# Fitting an antibody to a clostridial HMA domain

A protein surface that mixes small hydrophobic side chains with acidic and basic ones poses a chemical problem: a binder must cover the greasy parts without burying an unpaired charge or forcing like charges together. The target here, an HMA domain-containing protein from Clostridia, presents such a surface across its strands and a neighbouring helix.

Target sequence: MNVTKFSVENLNSSSDIESMRGAVQSLDGVHAVRVDNVSNTITVEYEDNLSTKKISDTINRYKQVRH

Starting antibody Fv: VH: QVQLVQSGAEVKKPGSSVKVSCKASGGRISFAYIGWVRQAPGQGLEWVGSVDFLDGITNYARKFQGRVTITADKSSNIAYMELTSLRFEDTAVYYCARIGDPTVSLSGGYSARLLGVWGQGTTVTVSS VL: QSALTQPPSASGSPGQSVTISCTGTYNDIGGYNGVSWYQQHAGKVPKLMIFEFSKRASGVPDRFSGSKSGNTASLTVSGLQAEDEADYYCSSYDSSLNNFVFGGGTKLTVL

Modelled complex:
């Protein structure tokens, strides 16, 4: 079980936040998602067999993940 | 399921320091911010600051910057709030609270902007 | 001095409805920041009742409801019961202060 905090571009639009959280939560192997639109982070708990690339690609459909 | 248990009451002199502990038990702590809220006798709730258990990043209310240090020990699941240069007006009950609650936030929220689980409070009395 | 304004008191008789207001600025309530409501009985710890304006926390009776209109959030307690006598606080995140803020609290009395 892994936990990763992804930094993203501004999470100031409420219209995309729930869709993004839902998409990440629906990934096979994701157990929980925390979105923080103050720090612009998404924290994901997921199984070892799910890659961070799959998660970040899903997030990037809505907001750009920062490095 | 998640419980927050705080250290016992403290009586301190002005100019001294106090360090209050908050032990989290049960549940998933990895998504926890631990926040600190105080309440002076007969007064309302006042925000002090927070720490993310994952990486130790803190956020302090401006009123307390320079006097407060909030830390998290991930290995023991204990958060600490230390307040220095105590004054009479620092007499209050200090609560820790878990910011966000996976069972509450996941049901329909995408914001970690609620205080879902509270500790029992720690009374700090500043008296000469 | 509170960024969120609540009436200091409210009252009602058993079975009635009481509404408590929480008025803020655009950055607190008028924008999309979510409001939470906390109940505190005398000598007890606060308990989360409502989050994100209108969602009930687990185990909170249906007679507690929340709403938002413009820059005001409201907590409504219907079917008022003696055990509802408590202090009620609204809370939100103030983006200009980068912190949580609380209203001053409302003492609800059941007559």
């Amino acid at each position: 079980m892994n936990v990763t905090k992804f930094s993203v571009e501004n999470l100031n639009s409420s219209s995309d936040i729930e869709s993004m959280r839902g998409a990440v939560q629906s990934l096979d192997g994701v157990h929980a998602v925390r979105v923080d639109n103050v720090s612009n982070t998404i924290t994901v708990e997921y199984e070892d067999n799910l890659s961070t690339k799959k998660i970040s690609d899903t997030i990037n459909r809505y907001k750009q993940v920062r490095h | 399921q998640v419980q927050l248990v705080q250290s016992g009451a403290e009586v301190k002199k002005p100019g001294s320091s106090v360090k209050v502990s908050c032990k989290a038990s049960g549940g998933r702590i990895s998504f926890a911010y631990i926040g600190w809220v105080r309440q002076a006798p007969g007064q309302g709730l006042e925000w002090v600051g927070s720490v993310d258990f994952l990486d130790g990043i803190t956020n302090y209310a401006r009123k307390f910057q320079g006097r407060v240090t909030i830390t998290a020990d991930k290995s023991s699941n204990i958060a600490y709030m230390e307040l220095t240069s105590l004054r009479f007006e620092d007499t209050a009950v200090y609560y820790c609270a878990r910011i966000g609650d996976p069972t509450v936030s996941l049901s329909g929220g995408y914001s970690a902007r609620l205080l879902g689980v509270w500790g029992q409070g720690t009374t700090v009395t500043v008296s000469s | 001095q509170s960024a969120l304004t609540q009436p200091p008191s409210a009252s009602g008789s058993p079975g009635q409805s009481v509404t408590i207001s929480c008025t803020g600025t655009y950055n607190d309530i008028g924008g999309y920041n979510g409001v939470s409501w906390y109940q505190q009985h005398a000598g007890k710890v606060p308990k989360l009742m409502i989050f994100e304006f209108s969602k009930r926390a687990s185990g909170v009776p249906d007679r507690f409801s929340g709403s938002k209109s413009g820059n005001t959030a409201s907590l409504t307690v219907s079917g008022l019961q003696a055990e509802d006598e408590a202090d009620y606080y609204c809370s939100s995140y103030d983006s200009s202060l980068n912190n949580f803020v609380f209203g001053g609290g409302t003492k609800l009395t059941v007559l």

All structures and binding outcomes here are computed predictions, not measurements. HC and LC mark the binder's heavy and light chains, each numbered sequentially, and residues without either label belong to the target. Each round edits the incumbent, the best design so far, and edits carry forward only when they produce a new incumbent.

## Round 1: HC Y to F at position 110

What's the likely effect of removing this hydroxyl?

Prediction: Likely no real change in binding, so the incumbent stays. HC Y110 rests against I17 and V35, while phenylalanine keeps only I17. The hydroxyl appears dispensable.

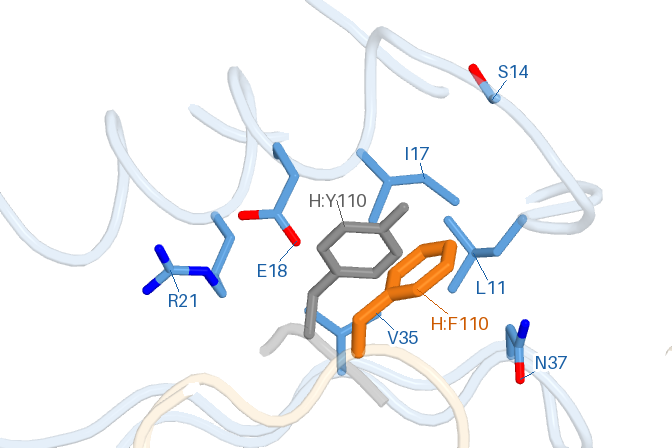
HC Y to F at position 110, with the old side chain gray, the new one orange, and target residues, including I17 and V35, blue. Only one of the repeated predictions is pictured each time, with dashes for its possible hydrogen bonds; a bond that most other predictions lack is treated as absent in the text.

## Round 2: HC A to P at position 32, D to E at 55, G to Y at 109; LC Y to Q at 93

Do these edits make the binder less effective?

Prediction: Yes, less effective, and the incumbent stays. Beforehand, HC D55 forms a salt bridge with K5, LC Y93 leans on V38, and HC A32 and HC G109 graze R34 and R21, respectively. The variant cannot be placed reliably, so its contacts offer no explanation.

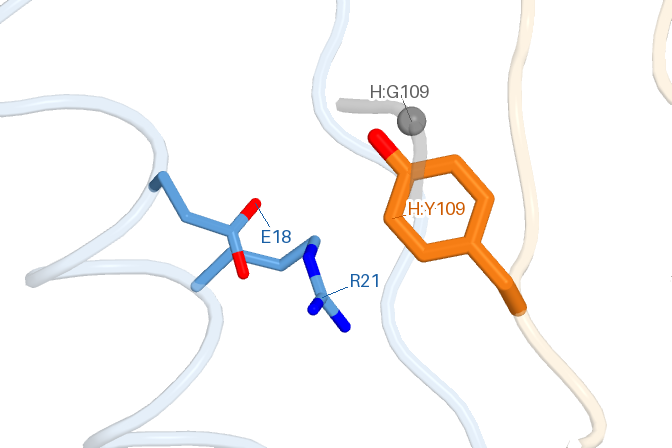
HC G to Y at position 109 near E18 and R21, overlaid on the earlier pose.

## Round 3: HC R to K at position 28

How would you rate this exchange of basic residues?

Prediction: Neutral, most likely, and it is not kept. HC R28 lies against E45 and forms a salt bridge with it, whereas lysine makes no lasting contact. That pairing seems to contribute little.

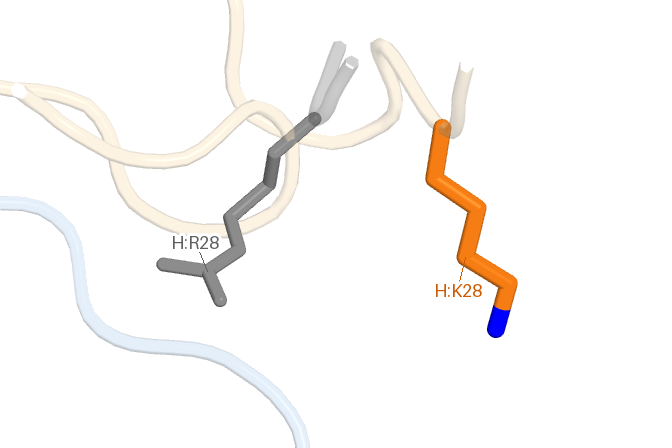
HC R to K at position 28, with the old binder overlaid on the new pose.

## Round 4: HC S to I at position 111

Is this a gain-of-affinity edit?

Prediction: Yes, modelled affinity improves, giving a new incumbent. HC S111 only brushes V35. Isoleucine packs against R34 and forms a backbone-to-backbone hydrogen bond with V35, although HC R28 loses its packing on E45. The larger hydrophobic side chain may settle on the carbon stem of R34 and steady the loop for backbone pairing.

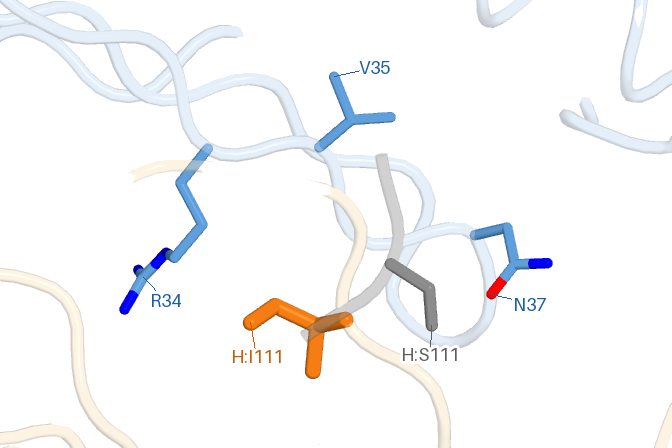
HC S to I at position 111, with R34, V35 and N37.

## Round 5: HC F to L at position 31, D to L at 52, G to E at 108

Do these edits leave binding unchanged?

Prediction: No, predicted binding falls sharply, and the incumbent stays. HC F31 covers A32 through R34 and T43 through E45, HC D52 forms salt bridges with K5 and R34, and HC G108 has no stable partner. The variant has no dependable pose. Removing the acid between basic residues is a plausible cost, but no edit is isolated.

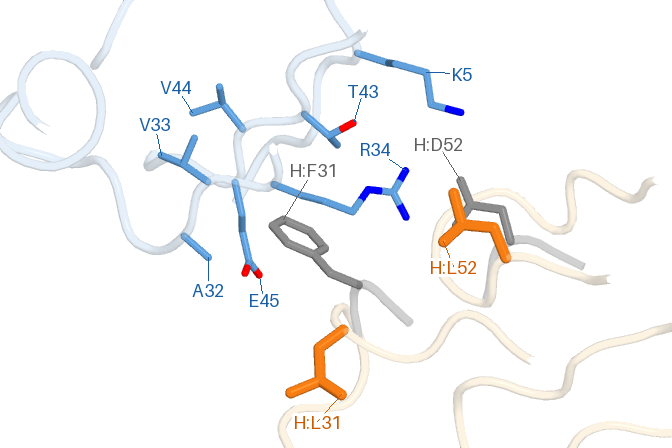
HC F to L at position 31 and D to L at 52 near K5, R34 and T43, overlaid on the earlier pose.

## Round 6: HC D to Q at position 52, L to D at 54, I to V at 111

What's the likely effect of this combination?

Prediction: Likely a large loss in binding, so it is discarded. It neutralizes HC D52 beside K5 and R34, puts a charge where HC L54 meets V3 and T43, and shortens HC I111 against R34. Any of these could matter, and the new contacts are too uncertain to read.

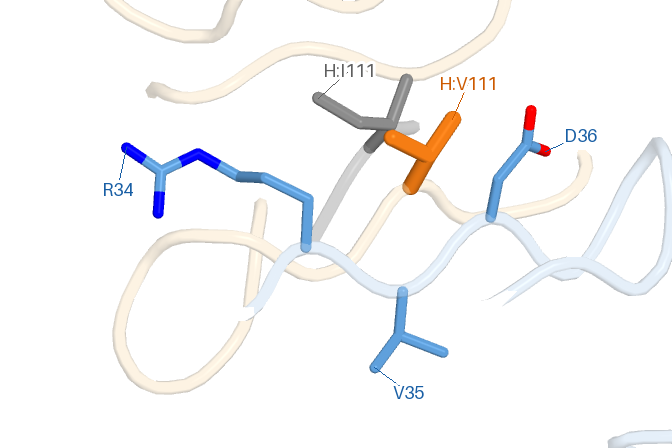
HC I to V at position 111, with R34, V35 and D36.

## Round 7: HC L to S at position 54

Does this smaller, polar residue make the binder less effective?

Prediction: No, it is about equally effective, and the incumbent stays. HC L54 packs against V3 and T43. Serine merely skims these, K5 and R34, while HC S30 gains a hydrogen bond to E45. The leucine's packing may be minor, or offset by that bond.

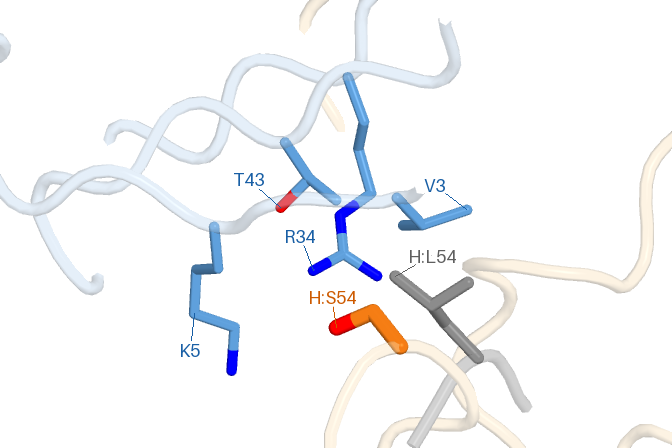
HC L to S at position 54, with V3, K5, R34 and T43.

## Round 8: HC L to I at position 54

How would you rate this shift in branching?

Prediction: Neutral, most likely, so leucine remains. Both isomers sit against V3 and T43, suggesting that this spot demands no exact shape.

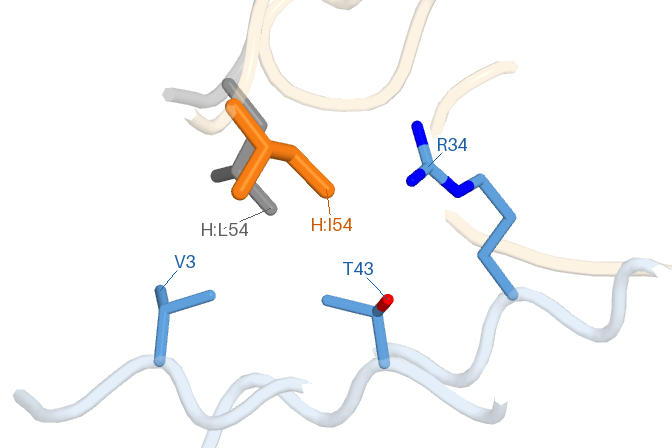
HC L to I at position 54, with V3, R34 and T43.

## Round 9: HC Y to P at position 33, D to S at 52, G to Y at 108, I to A at 111

Is this a gain-of-affinity combination?

Prediction: No, expected affinity drops greatly, and the incumbent stays. HC G108 has no regular contact to lose, but HC Y33, HC D52 and HC I111 all engage R34, as well as D36, K5 and V35, respectively. Stripping away the side chains around R34 may be responsible, though no trustworthy pose emerges to show it.

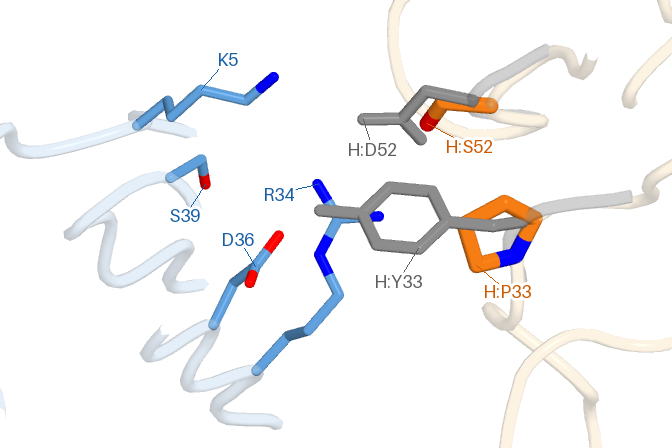
HC Y to P at position 33 and D to S at 52 near K5, R34 and D36, overlaid on the earlier pose.

## Round 10: HC Y to R at position 33

Does this added charge leave binding unchanged?

Prediction: No, computed binding drops steeply, so tyrosine remains. HC Y33 lies on R34 and hydrogen-bonds to D36. Arginine forms a salt bridge with D36 but presses its positive charge close to R34, and HC D52 loses its bridge to K5. Repulsion and that lost pairing probably outweigh the new attraction.

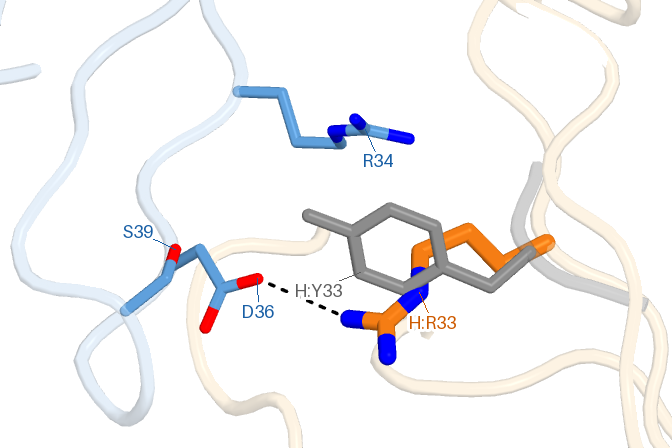
HC Y to R at position 33, with R34, D36 and S39.

## Round 11: HC R to N at position 113

What's the likely effect of a neutral amide here?

Prediction: Likely a loss in binding, and the incumbent stays. HC R113 forms a salt bridge with D36 and rests on V38, while asparagine scarcely reaches V38 and loses the bridge. Length and positive charge both seem useful here.

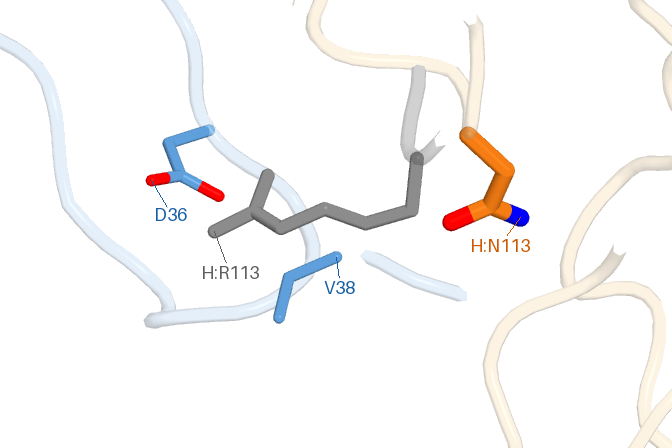
HC R to N at position 113, with D36 and V38.

## Round 12: HC Y to R at position 110

Does trading this ring for arginine make the binder less effective?

Prediction: No, more effective, and the variant becomes the incumbent. Arginine keeps the tyrosine's contact with I17 but gives up V35. Meanwhile HC G109 gains a backbone-to-backbone hydrogen bond with V33, and HC S30 settles against V3. The benefit may come from these adjustments, since the arginine's own contacts do not explain it.

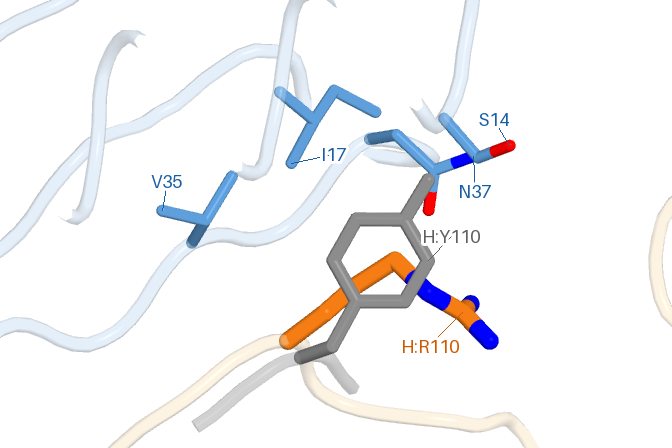
HC Y to R at position 110, with S14, I17, V35 and N37.

## Round 13: HC S to R at position 30, F to M at 31, G to D at 108

How would you rate these edits together?

Prediction: Beneficial, most likely, and all enter the new incumbent. HC R30 retains the serine's contact with V3 and adds a hydrogen bond to the M1 backbone. Flexible HC M31 preserves the phenylalanine's contacts and also reaches V3. Where HC G108 grazes V33, aspartate instead pairs its backbone with that of E18.

Elsewhere, HC R28 gains packing on H31, HC R110 on N37, and LC Y32 on V38. LC Y93 leaves V38, and HC G109 loses backbone bonds with V33 and V35. No single edit can take the credit.

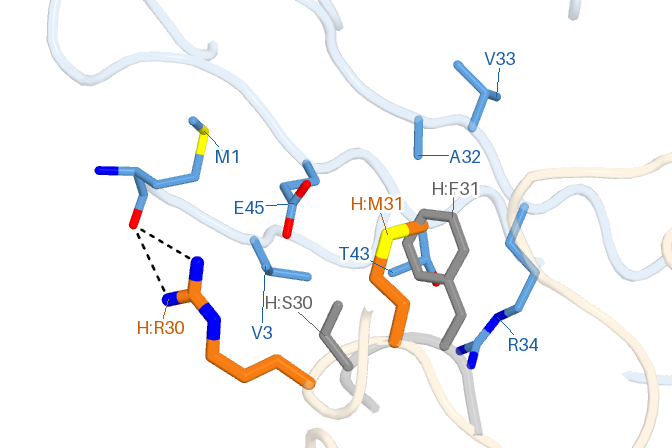
HC F to M at position 31 and S to R at 30, with target residues including M1, V3, R34 and T43.

## Round 14: HC L to S at position 54, S to A at 105, R to K at 113; LC S to R at 95

Does this set bring a gain in affinity?

Prediction: Yes, predicted affinity improves, making this the incumbent. Where LC S95 only brushes V38, arginine packs against it and hydrogen-bonds to the N37 backbone. HC K113 preserves the D36 salt bridge and adds packing on V38. HC S54 trades the leucine's packing on V3 and K5 for glancing contacts, and HC A105 loses the serine's light touch on R21 and V33.

HC M31 also gains V44, HC D55 packs against K5, and HC D108 swaps its E18 backbone bond for a hydrogen bond to S14. HC R28 loses packing on E45, as does HC R110 on I17. A closer fit around N37 and V38 may help, but the gain belongs to the whole set.

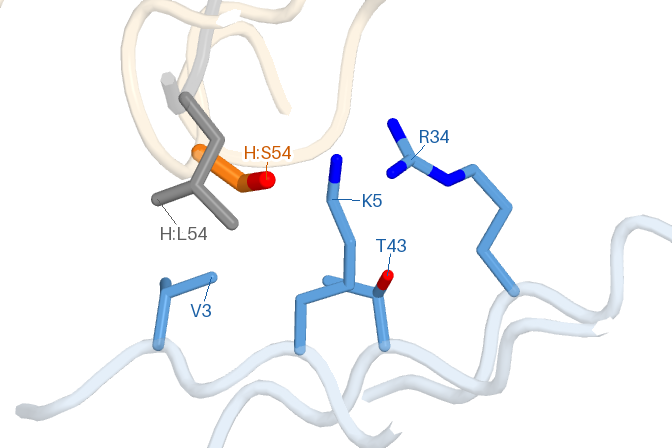
HC L to S at position 54, with V3, K5, R34 and T43.

## Round 15: HC I to L at position 111

Does this isomer leave binding unchanged?

Prediction: Yes, modelled binding is about the same, so isoleucine remains. Leucine keeps the R34 packing and V35 backbone bond but loses contact with D36. HC Y33 picks up packing on D36, while HC R110 leaves V35. Either bulky aliphatic residue seems to support the backbone pairing.

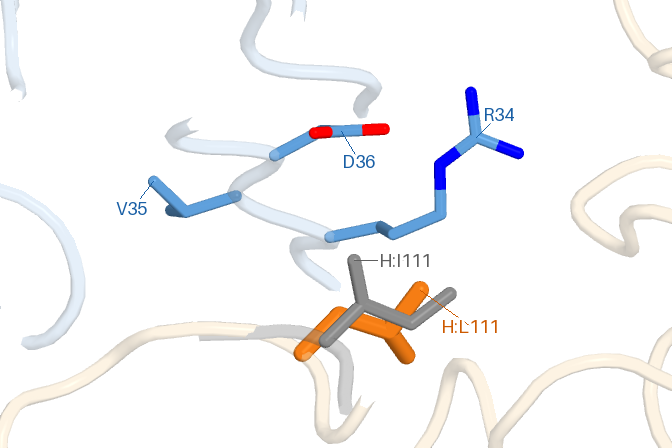
HC I to L at position 111, with R34, V35 and D36.

## Round 16: HC R to S at position 30, Y to N at 33, I to F at 57, D to N at 108

What's the likely effect of these edits?

Prediction: Likely a large loss in binding, and none is kept. In the incumbent, HC Y33 engages R34 and D36, and HC D108 engages S14 and I17. HC R30 only skims M1 and V3, as HC I57 does K5. Losing the tyrosine is a reasonable suspect given round 10, but without a reliable pose the cause stays open.

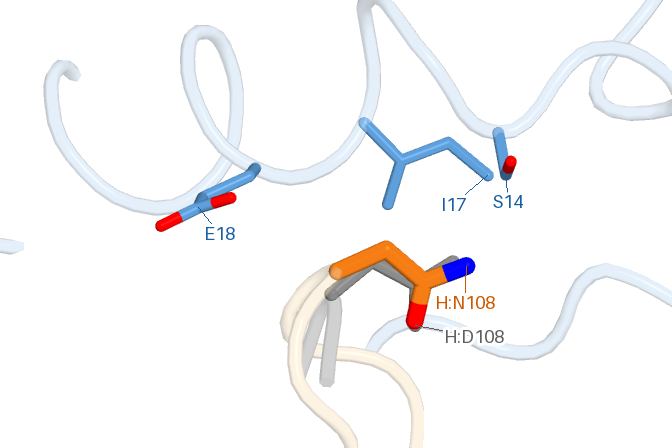
HC D to N at position 108, with S14, I17 and E18.

## Round 17: HC A to Y at position 32, G to A at 109; LC Y to Q at 93

Do these edits make the binder less effective?

Prediction: Yes, far less effective, and the incumbent stays. HC Y32 grazes R34 as alanine does, and LC Q93 retains V38. HC G109 lightly touches R21, whereas alanine brushes I17, E18 and V35. HC S107 gains a backbone hydrogen bond to R21, but HC D108 loses S14 and I17 and approaches the like-charged E18. Replacing glycine may reshape the loop, though that edit is not tested alone.

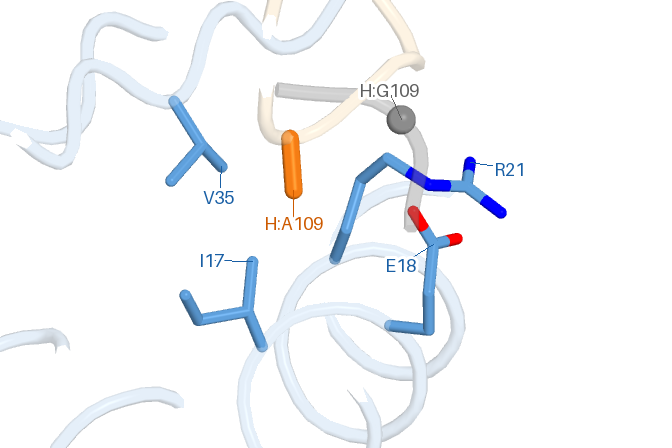
HC G to A at position 109, with I17, E18, R21 and V35.

## What this target wants from a binder

The best design overall comes from round 14 and also carries the edits of rounds 4, 12 and 13. It is predicted to bind far better than the start, with a confidently modelled interface.

Final sequence: VH: QVQLVQSGAEVKKPGSSVKVSCKASGGRIRMAYIGWVRQAPGQGLEWVGSVDFSDGITNYARKFQGRVTITADKSSNIAYMELTSLRFEDTAVYYCARIGDPTVALSDGRIAKLLGVWGQGTTVTVSS VL: QSALTQPPSASGSPGQSVTISCTGTYNDIGGYNGVSWYQQHAGKVPKLMIFEFSKRASGVPDRFSGSKSGNTASLTVSGLQAEDEADYYCSSYDRSLNNFVFGGGTKLTVL

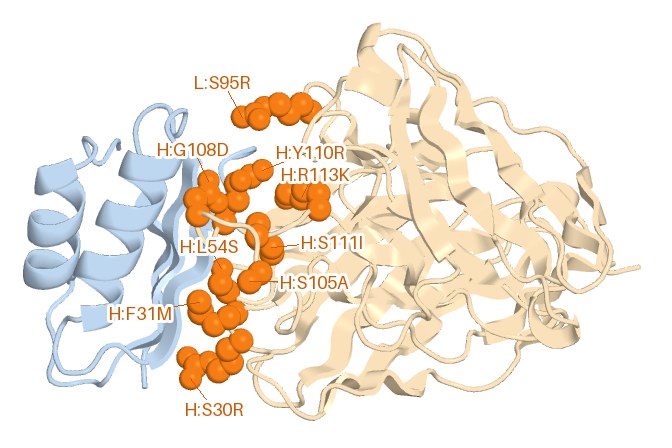
The final complex, with the target pale blue, the binder pale orange, and side chains that differ from the start as orange spheres.

The predictions favor surrounding R34 with complementary chemistry: a large hydrophobic residue at HC 31 spanning the strands, tyrosine at HC 33 reaching D36, and aspartate at HC 52, which joins HC D55 in pairing with K5. Isoleucine or leucine at HC 111 adds packing and a backbone bond to V35.

Around this core, they favor a long basic residue at HC 113 for D36 and V38, and arginine over an aromatic ring at HC 110. HC D108 against the helix and LC R95 beside N37 and V38 extend the interface, though both, like HC M31, are supported only as parts of combined edits. LC Y32 and LC Y93 also cover V38, while HC 28 and HC 54 tolerate the single edits tried.

The predictions argue against arginine at HC 33, next to R34, and a short neutral residue at HC 113. Less directly, they caution against removing the acid at HC 52, replacing HC G109, or shifting HC D108 toward E18.